The target is a bacterial DUF4325 domain-containing protein.

Target sequence: MDKLIIKIANDYTTIPGVREEIEGDFPGEEFLEKILLPKFKQALTEKKKLLIDLDGTAGYATSFLEAAFGGLAREYKESKIVLANLEFKSDDDPFLEDDIIEYIKEANEK

Starting minibinder sequence: SEERLLREALEILREHLKVPTKENAEEAGREVAREIERYAESGEVAYRVFRRLFRELSRDELKHFLRGARKELKTYRHVVAAQRALREWLRENQ

Folding the sequences together gives this model.
Amino acid sequence: MDKLIIKIANDYTTIPGVREEIEGDFPGEEFLEKILLPKFKQALTEKKKLLIDLDGTAGYATSFLEAAFGGLAREYKESKIVLANLEFKSDDDPFLEDDIIEYIKEANEK
Amino acid sequence: SEERLLREALEILREHLKVPTKENAEEAGREVAREIERYAESGEVAYRVFRRLFRELSRDELKHFLRGARKELKTYRHVVAAQRALREWLRENQ
């Protein structure tokens, strides 16, 4: 099955920062705007899944992941569309996918 | 000191996990991360504290502990330290 792929370590940065108190200016909002959202829209248009490869960075903070993936969910105002069209690869941290899925679900909840 | 931080972190962990629920593991992660943010002098200190704590956790407890810790870790060196400790845990448990 053909997939579109984002590998964050290659396509954005190996040092995804936190939103407020960490050195580095690679915030999740920028990643969403410049890379994730355009590629996700392309995946929907082409009827393909978008694979997010999380391996190869120094690590992730919640603020980066929530801003990127929660932000994507807020753009579509329905988390199910996002969940149905993303896949994740995260061998460095096998717990990360469940956390990201929760951020996506929580983005449209009160 | 590192010894005092580790002692405090272990106390937090053990108090919350007297009843080992997902919610208590997550809260332990939040509280330990707050202590690390406040008192860990370096990424190496944070790494050694996390590494020692992870040895006391089941896989499911570690999953929820890390969910909590990620919500409170803000300093890049401490985020990296947690990831390093997890990589070592995975090698030792795979």

All structures and binding effects described here come from computation, not experiment.

## Step 1: Glu31Lys

Glu31Lys, in the binder's second helix, left predicted binding essentially unchanged. Neither side chain made steady contact with the target, which probably explains why reversing the charge mattered so little. A salt bridge appeared between binder Arg67 and target Glu102, but the starting design remained the baseline.

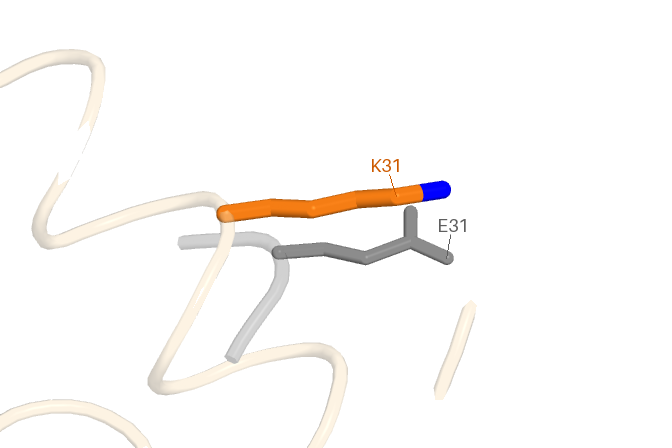
Glu31Lys, with the old side chain in gray and the new in orange; target residues, blue in these close-ups, are too distant to appear here. In every panel, a dashed line is a polar contact in that particular model; the text follows the consensus of the predictions, so the two can differ.

## Step 2: Ala46Val

With Ala46Val in helix 3, predicted affinity rose sharply, and this design became the baseline. Neither residue steadily touched the target. Elsewhere, binder Tyr76 settled against target Gly59 and hydrogen-bonded to its backbone, while binder Arg70 lost contact with target Leu96. The larger valine may have adjusted how the binder's helices fit together, influencing the interface indirectly.

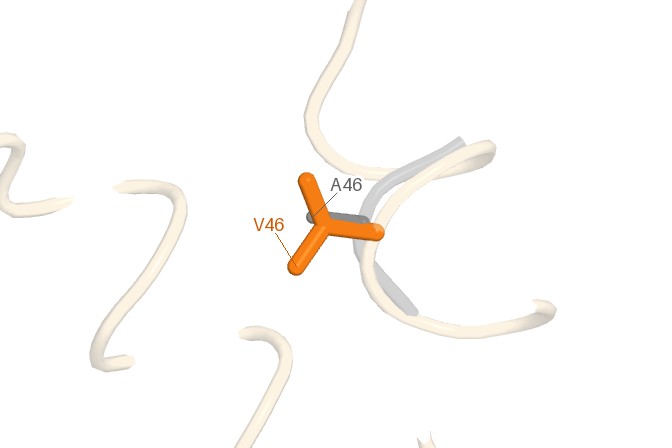
Ala46Val, with no target residue near enough to draw.

## Step 3: Val79Trp

Val79Trp, in helix 5, made a much poorer predicted binder. Valine had only grazed the target loop at Gly59, Tyr60 and Ala61, whereas tryptophan pressed against Tyr60 and Ala61. Meanwhile, binder Lys63 and Arg67 lost their packing against target Asp98 and Asp99, respectively, and binder Arg70 lost its salt bridge to Asp99. The bulky ring may have nudged helix 4 out of place.

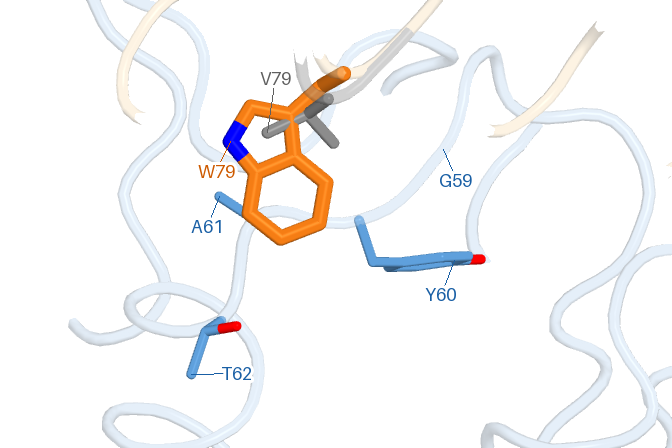
Val79Trp beside target Gly59, Tyr60, Ala61 and Thr62.

## Step 4: Leu66Met, Val79Ile, Leu86Phe and Leu90Arg

Combining Leu66Met in helix 4 with Val79Ile, Leu86Phe and Leu90Arg in helix 5 greatly reduced predicted binding. The original leucines had covered target Asp93, Pro94 and Phe95. The variant could not be placed reliably on the target, so its contacts are unknown. Disruption of that largely hydrophobic patch is plausible, but no single mutation can be blamed.

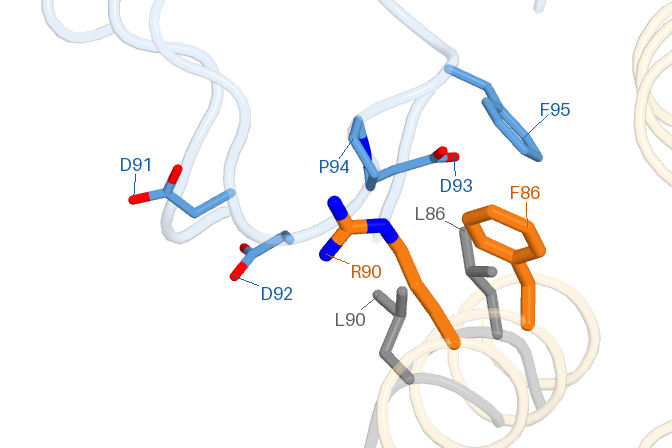
Leu86Phe and Leu90Arg with the target stretch from Asp91 to Phe95.

## Step 5: Leu90Phe

After Leu90Phe alone, predicted affinity fell steeply. Leucine had rested on target Pro94, and phenylalanine reached Phe95 as well. Binder Tyr76 and Val79 also gained contacts with target Glu20 and Val18, respectively. However, Tyr76 let go of target Gly59, and binder Arg70 lost its salt bridge to target Asp99. Fitting the larger ring apparently cost more valuable interactions elsewhere.

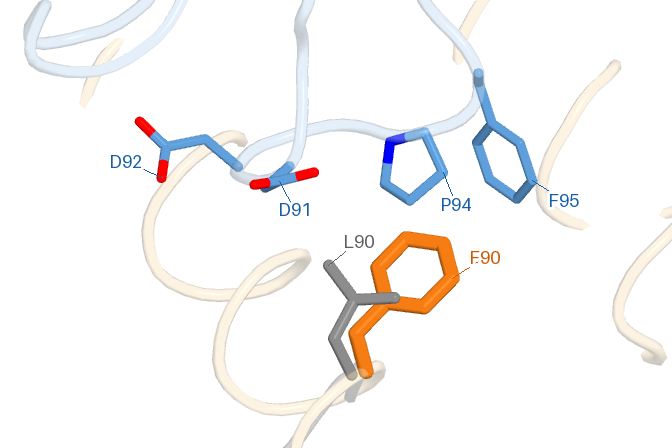
Leu90Phe near target Asp91, Asp92, Pro94 and Phe95.

## Step 6: Lys71Val, Val79Ser, Leu86Ala and Leu90Ala

Together, Lys71Val in helix 4 and Val79Ser, Leu86Ala and Leu90Ala in helix 5 gave a far poorer predicted binder, with no trustworthy bound arrangement. Lys71 and Val79 had touched the target only lightly, while the leucines had lain against target Asp93, Pro94 and Phe95. Alanine may be too short to cover that surface, although this step did not separate the mutations' effects.

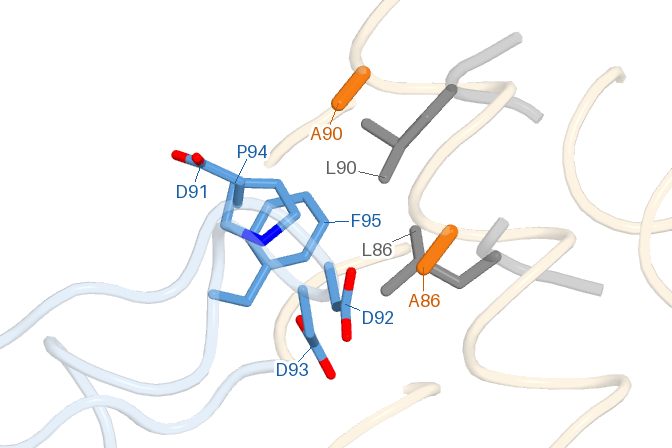
Leu86Ala and Leu90Ala alongside target Asp91 through Phe95.

## Step 7: Arg70Gln

Arg70Gln, in helix 4, strongly reduced predicted binding. Arginine had formed salt bridges with target Asp93 and Asp99, and its backbone had hydrogen-bonded to target Thr62. The variant's placement was too uncertain to interpret, but glutamine is shorter and neutral, so losing the charge pairing is a likely cause.

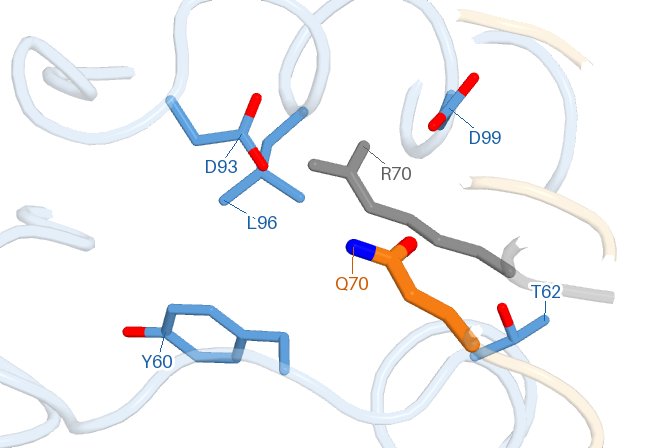
Arg70Gln among target Tyr60, Thr62, Asp93, Leu96 and Asp99.

## Step 8: Arg67Lys, Thr75Glu, His78Phe and Ala82Phe

This step combined Arg67Lys in helix 4, Thr75Glu in the following loop, and His78Phe and Ala82Phe in helix 5. Predicted binding improved, and all four joined the baseline.

Arg67 had formed salt bridges with target Asp99 and Glu106; lysine stayed against Asp99 but paired with Glu102. The other mutated positions had no steady target contact before or after. Binder Lys71 now paired with target Glu106, binder Arg70 regained target Leu96, and binder Trp89 met target Phe95, while some packing against target Asp98 and Ala58 was lost. This rearrangement may explain the gain, but the credit belongs to the group.

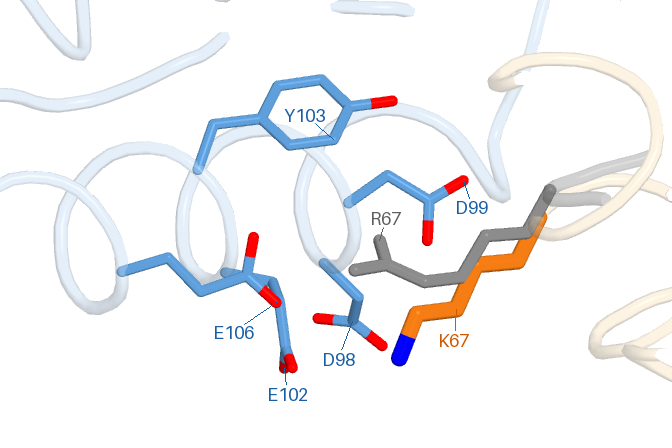
Arg67Lys facing target Asp98, Asp99, Glu102, Tyr103 and Glu106.

## Step 9: Val80His

Val80His, in helix 5, caused a large drop in predicted affinity. Histidine made fuller contact with target Ala58 than valine had, and the binder gained contacts with target Asp98 and Thr62. Yet binder Tyr76 lost its hold on target Gly59, and binder Lys71 lost its salt bridge to target Glu106. As in step 5, extra bulk seemed to displace more useful interactions.

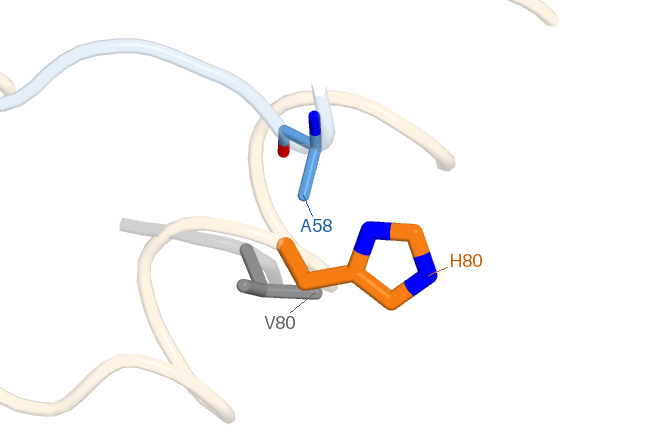
Val80His next to target Ala58.

## Step 10: Ala25Met

With Ala25Met in helix 2, predicted binding was about the same, and the mutation was not kept. Neither residue had a steady target contact, so the longer side chain presumably had little to offer the interface.

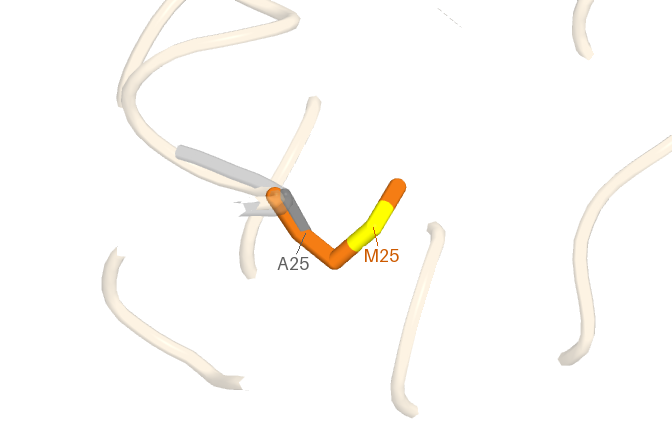
Ala25Met, with no target residue within drawing distance.

## Step 11: Arg59Leu, Lys67Arg, Val79Ile and Gln83Gly

The variant carrying Arg59Leu and Lys67Arg in helix 4, plus Val79Ile and Gln83Gly in helix 5, was a much poorer predicted binder. Leu59 kept the contact with target Phe95, Arg67 moved that position's salt bridge from target Glu102 to Asp99, and Ile79 lost target Tyr60.

Gln83 had lain against target Ala58 and Gly59 and hydrogen-bonded to the backbone of Asp92. Glycine, which also tends to destabilize helices, did none of this. Binder Arg87 gained contact with target Asp92, but binder Lys71 lost its pairing with target Glu106. Any of these losses could have contributed.

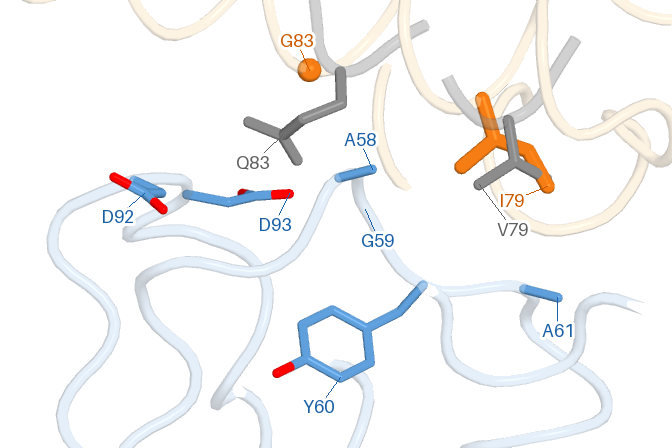
Val79Ile and Gln83Gly with target Ala58 through Ala61, Asp92 and Asp93.

## Step 12: Lys71Tyr

Lys71Tyr lowered predicted affinity substantially. Lysine had formed salt bridges with target Glu66 and Glu106, whereas tyrosine leaned on target Thr62. Binder Gln83 also lost contact with target Ala58. A neutral ring appears to be a poor substitute for a positive charge between acidic side chains.

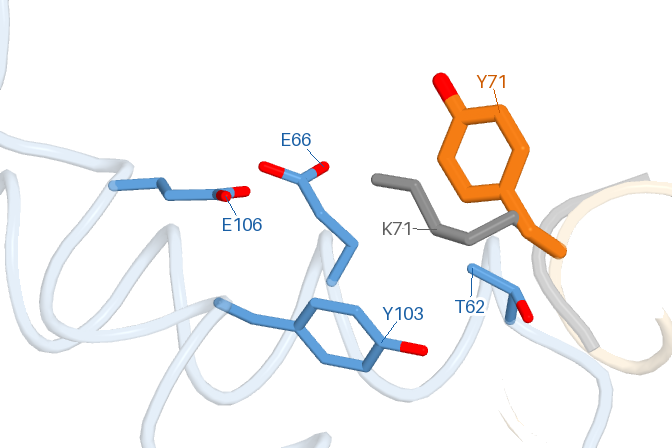
Lys71Tyr near target Thr62, Glu66, Tyr103 and Glu106.

## Step 13: Glu56Ser, Leu66Tyr, Lys67Arg and Gln83Arg

When Glu56Ser in helix 3 accompanied Leu66Tyr, Lys67Arg and Gln83Arg, predicted binding was greatly reduced. Position 56 stayed out of steady contact. Tyr66 kept target Phe95, touched Asp99 and hydrogen-bonded to Asp93, while Arg67 paired with target Asp99 instead of Glu102. Arg83 traded the hydrogen bond to target Asp92 for a salt bridge.

Binder Arg70 gained hydrogen bonds to target Tyr60 and Thr62 but lost its Asp93 salt bridge and Leu96 contact, and binder Lys71 parted from target Glu106. The new side chains may have competed with Arg70 for its partners, though their separate effects are unknown.

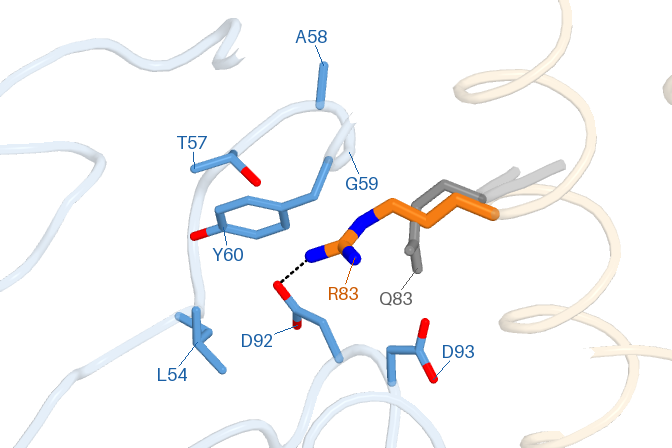
Gln83Arg with nearby target residues, including Ala58, Gly59, Asp92 and Asp93.

## Step 14: Arg70Leu

Arg70Leu produced a far poorer predicted binder, whose position on the target was uncertain. Leucine is hydrophobic and cannot replace arginine's salt bridges to target Asp93 and Asp99. Taken with Arg70Gln, this suggests that the site needs a long, positively charged side chain.

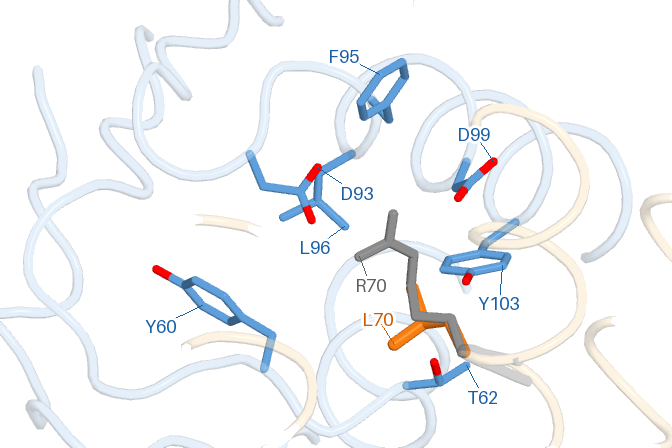
Arg70Leu, overlaid on the earlier design's pose, with target residues including Thr62, Asp93, Leu96 and Asp99.

## Step 15: Glu92Arg

With Glu92Arg, near the end of the binder's helix 5, predicted affinity rose, and the mutation entered the baseline. Neither side chain steadily touched the target, so contacts do not explain the gain. One possibility is that a more positive binder better complements this acidic surface.

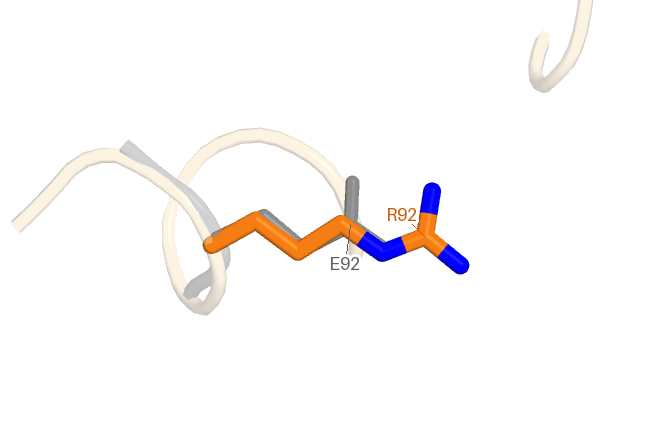
Glu92Arg, with no target residue close enough to show.

## Step 16: Val79Ile

Tried on its own, Val79Ile reduced predicted binding. Both side chains sat against target Gly59, Tyr60 and Ala61, so the contacts offer no clear explanation. Given the larger penalty for tryptophan in step 3, there may be little spare room beside this loop.

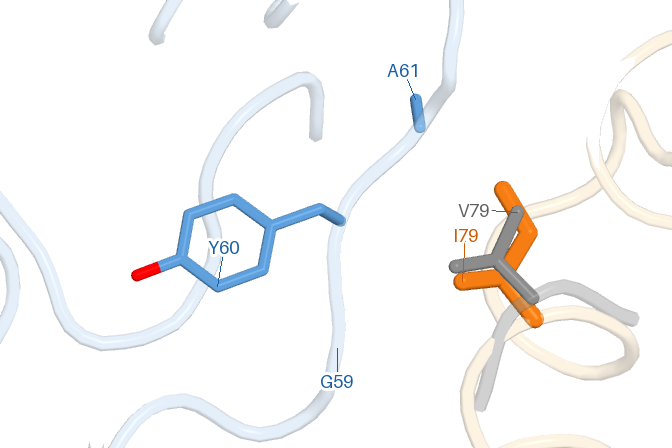
Val79Ile against target Gly59, Tyr60 and Ala61.

## Step 17: Lys63Leu

Lys63Leu, in helix 4, sent predicted affinity sharply down. Leucine preserved the contact with target Phe95 but not the salt bridge to Asp98. Nearby, binder Leu62 lost target Phe95, binder Lys67 left target Asp99 and paired with Glu102, and binder Lys71 lost target Glu106. Lysine probably suits this spot because its carbon chain can meet the ring while its charged tip reaches the aspartate.

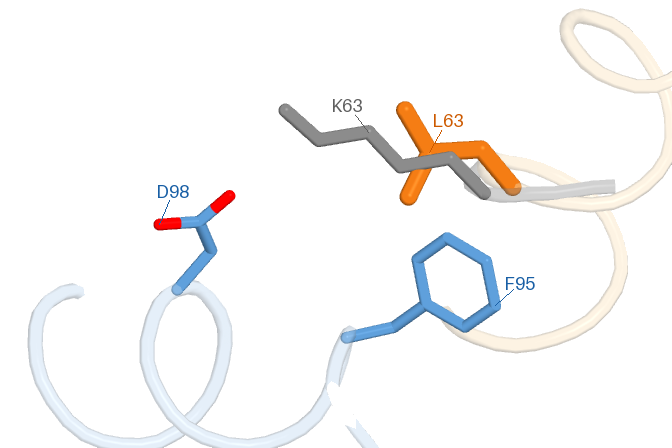
Lys63Leu beside target Phe95 and Asp98.

## The best design and what the target favors

The best design came from step 15 and was a far better predicted binder than the start. It carried Ala46Val, Arg67Lys, Thr75Glu, His78Phe, Ala82Phe and Glu92Arg.

Final sequence: SEERLLREALEILREHLKVPTKENAEEAGREVAREIERYAESGEVVYRVFRRLFRELSRDELKHFLKGARKELKEYRFVVAFQRALREWLRRNQ

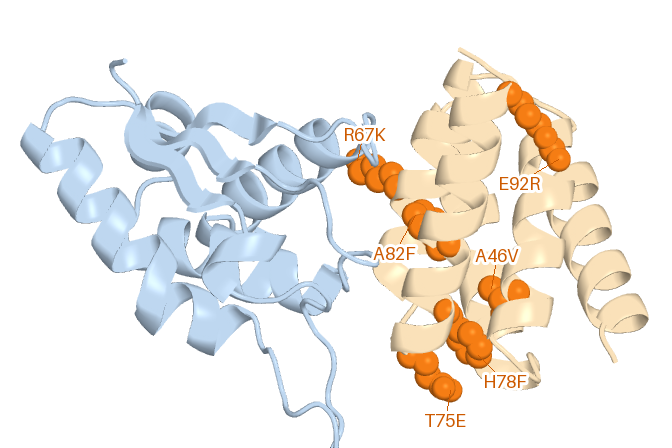
The final complex, with the target in pale blue, the binder in pale orange and side chains that differ from the start as orange spheres.

The predictions favor a binder that covers target Pro94 and Phe95 with hydrophobic side chains, here Leu62, Leu66, Leu86, Trp89 and Leu90, and meets the surrounding acids with positive charge. Binder Arg70 paired with target Asp93 and Asp99, binder Lys63 with target Asp98, and binder Lys71 with target Glu66 and Glu106. Every neutral replacement tried at those positions greatly reduced predicted binding.

Along the target's Ala58 to Ala61 loop, the models favor compact valines at binder positions 79 and 80. These sat between binder Tyr76 and Gln83, which hydrogen-bonded to the target backbone at Gly59 and Asp92, respectively.

Positions outside the interface are worth exploring, since valine at binder position 46 and arginine at 92 each improved predicted binding. Within it, the predictions argue against removing the paired positive charges, replacing several leucines at once, or adding bulk at binder positions 79, 80 and 90, even when the larger side chain makes new contacts.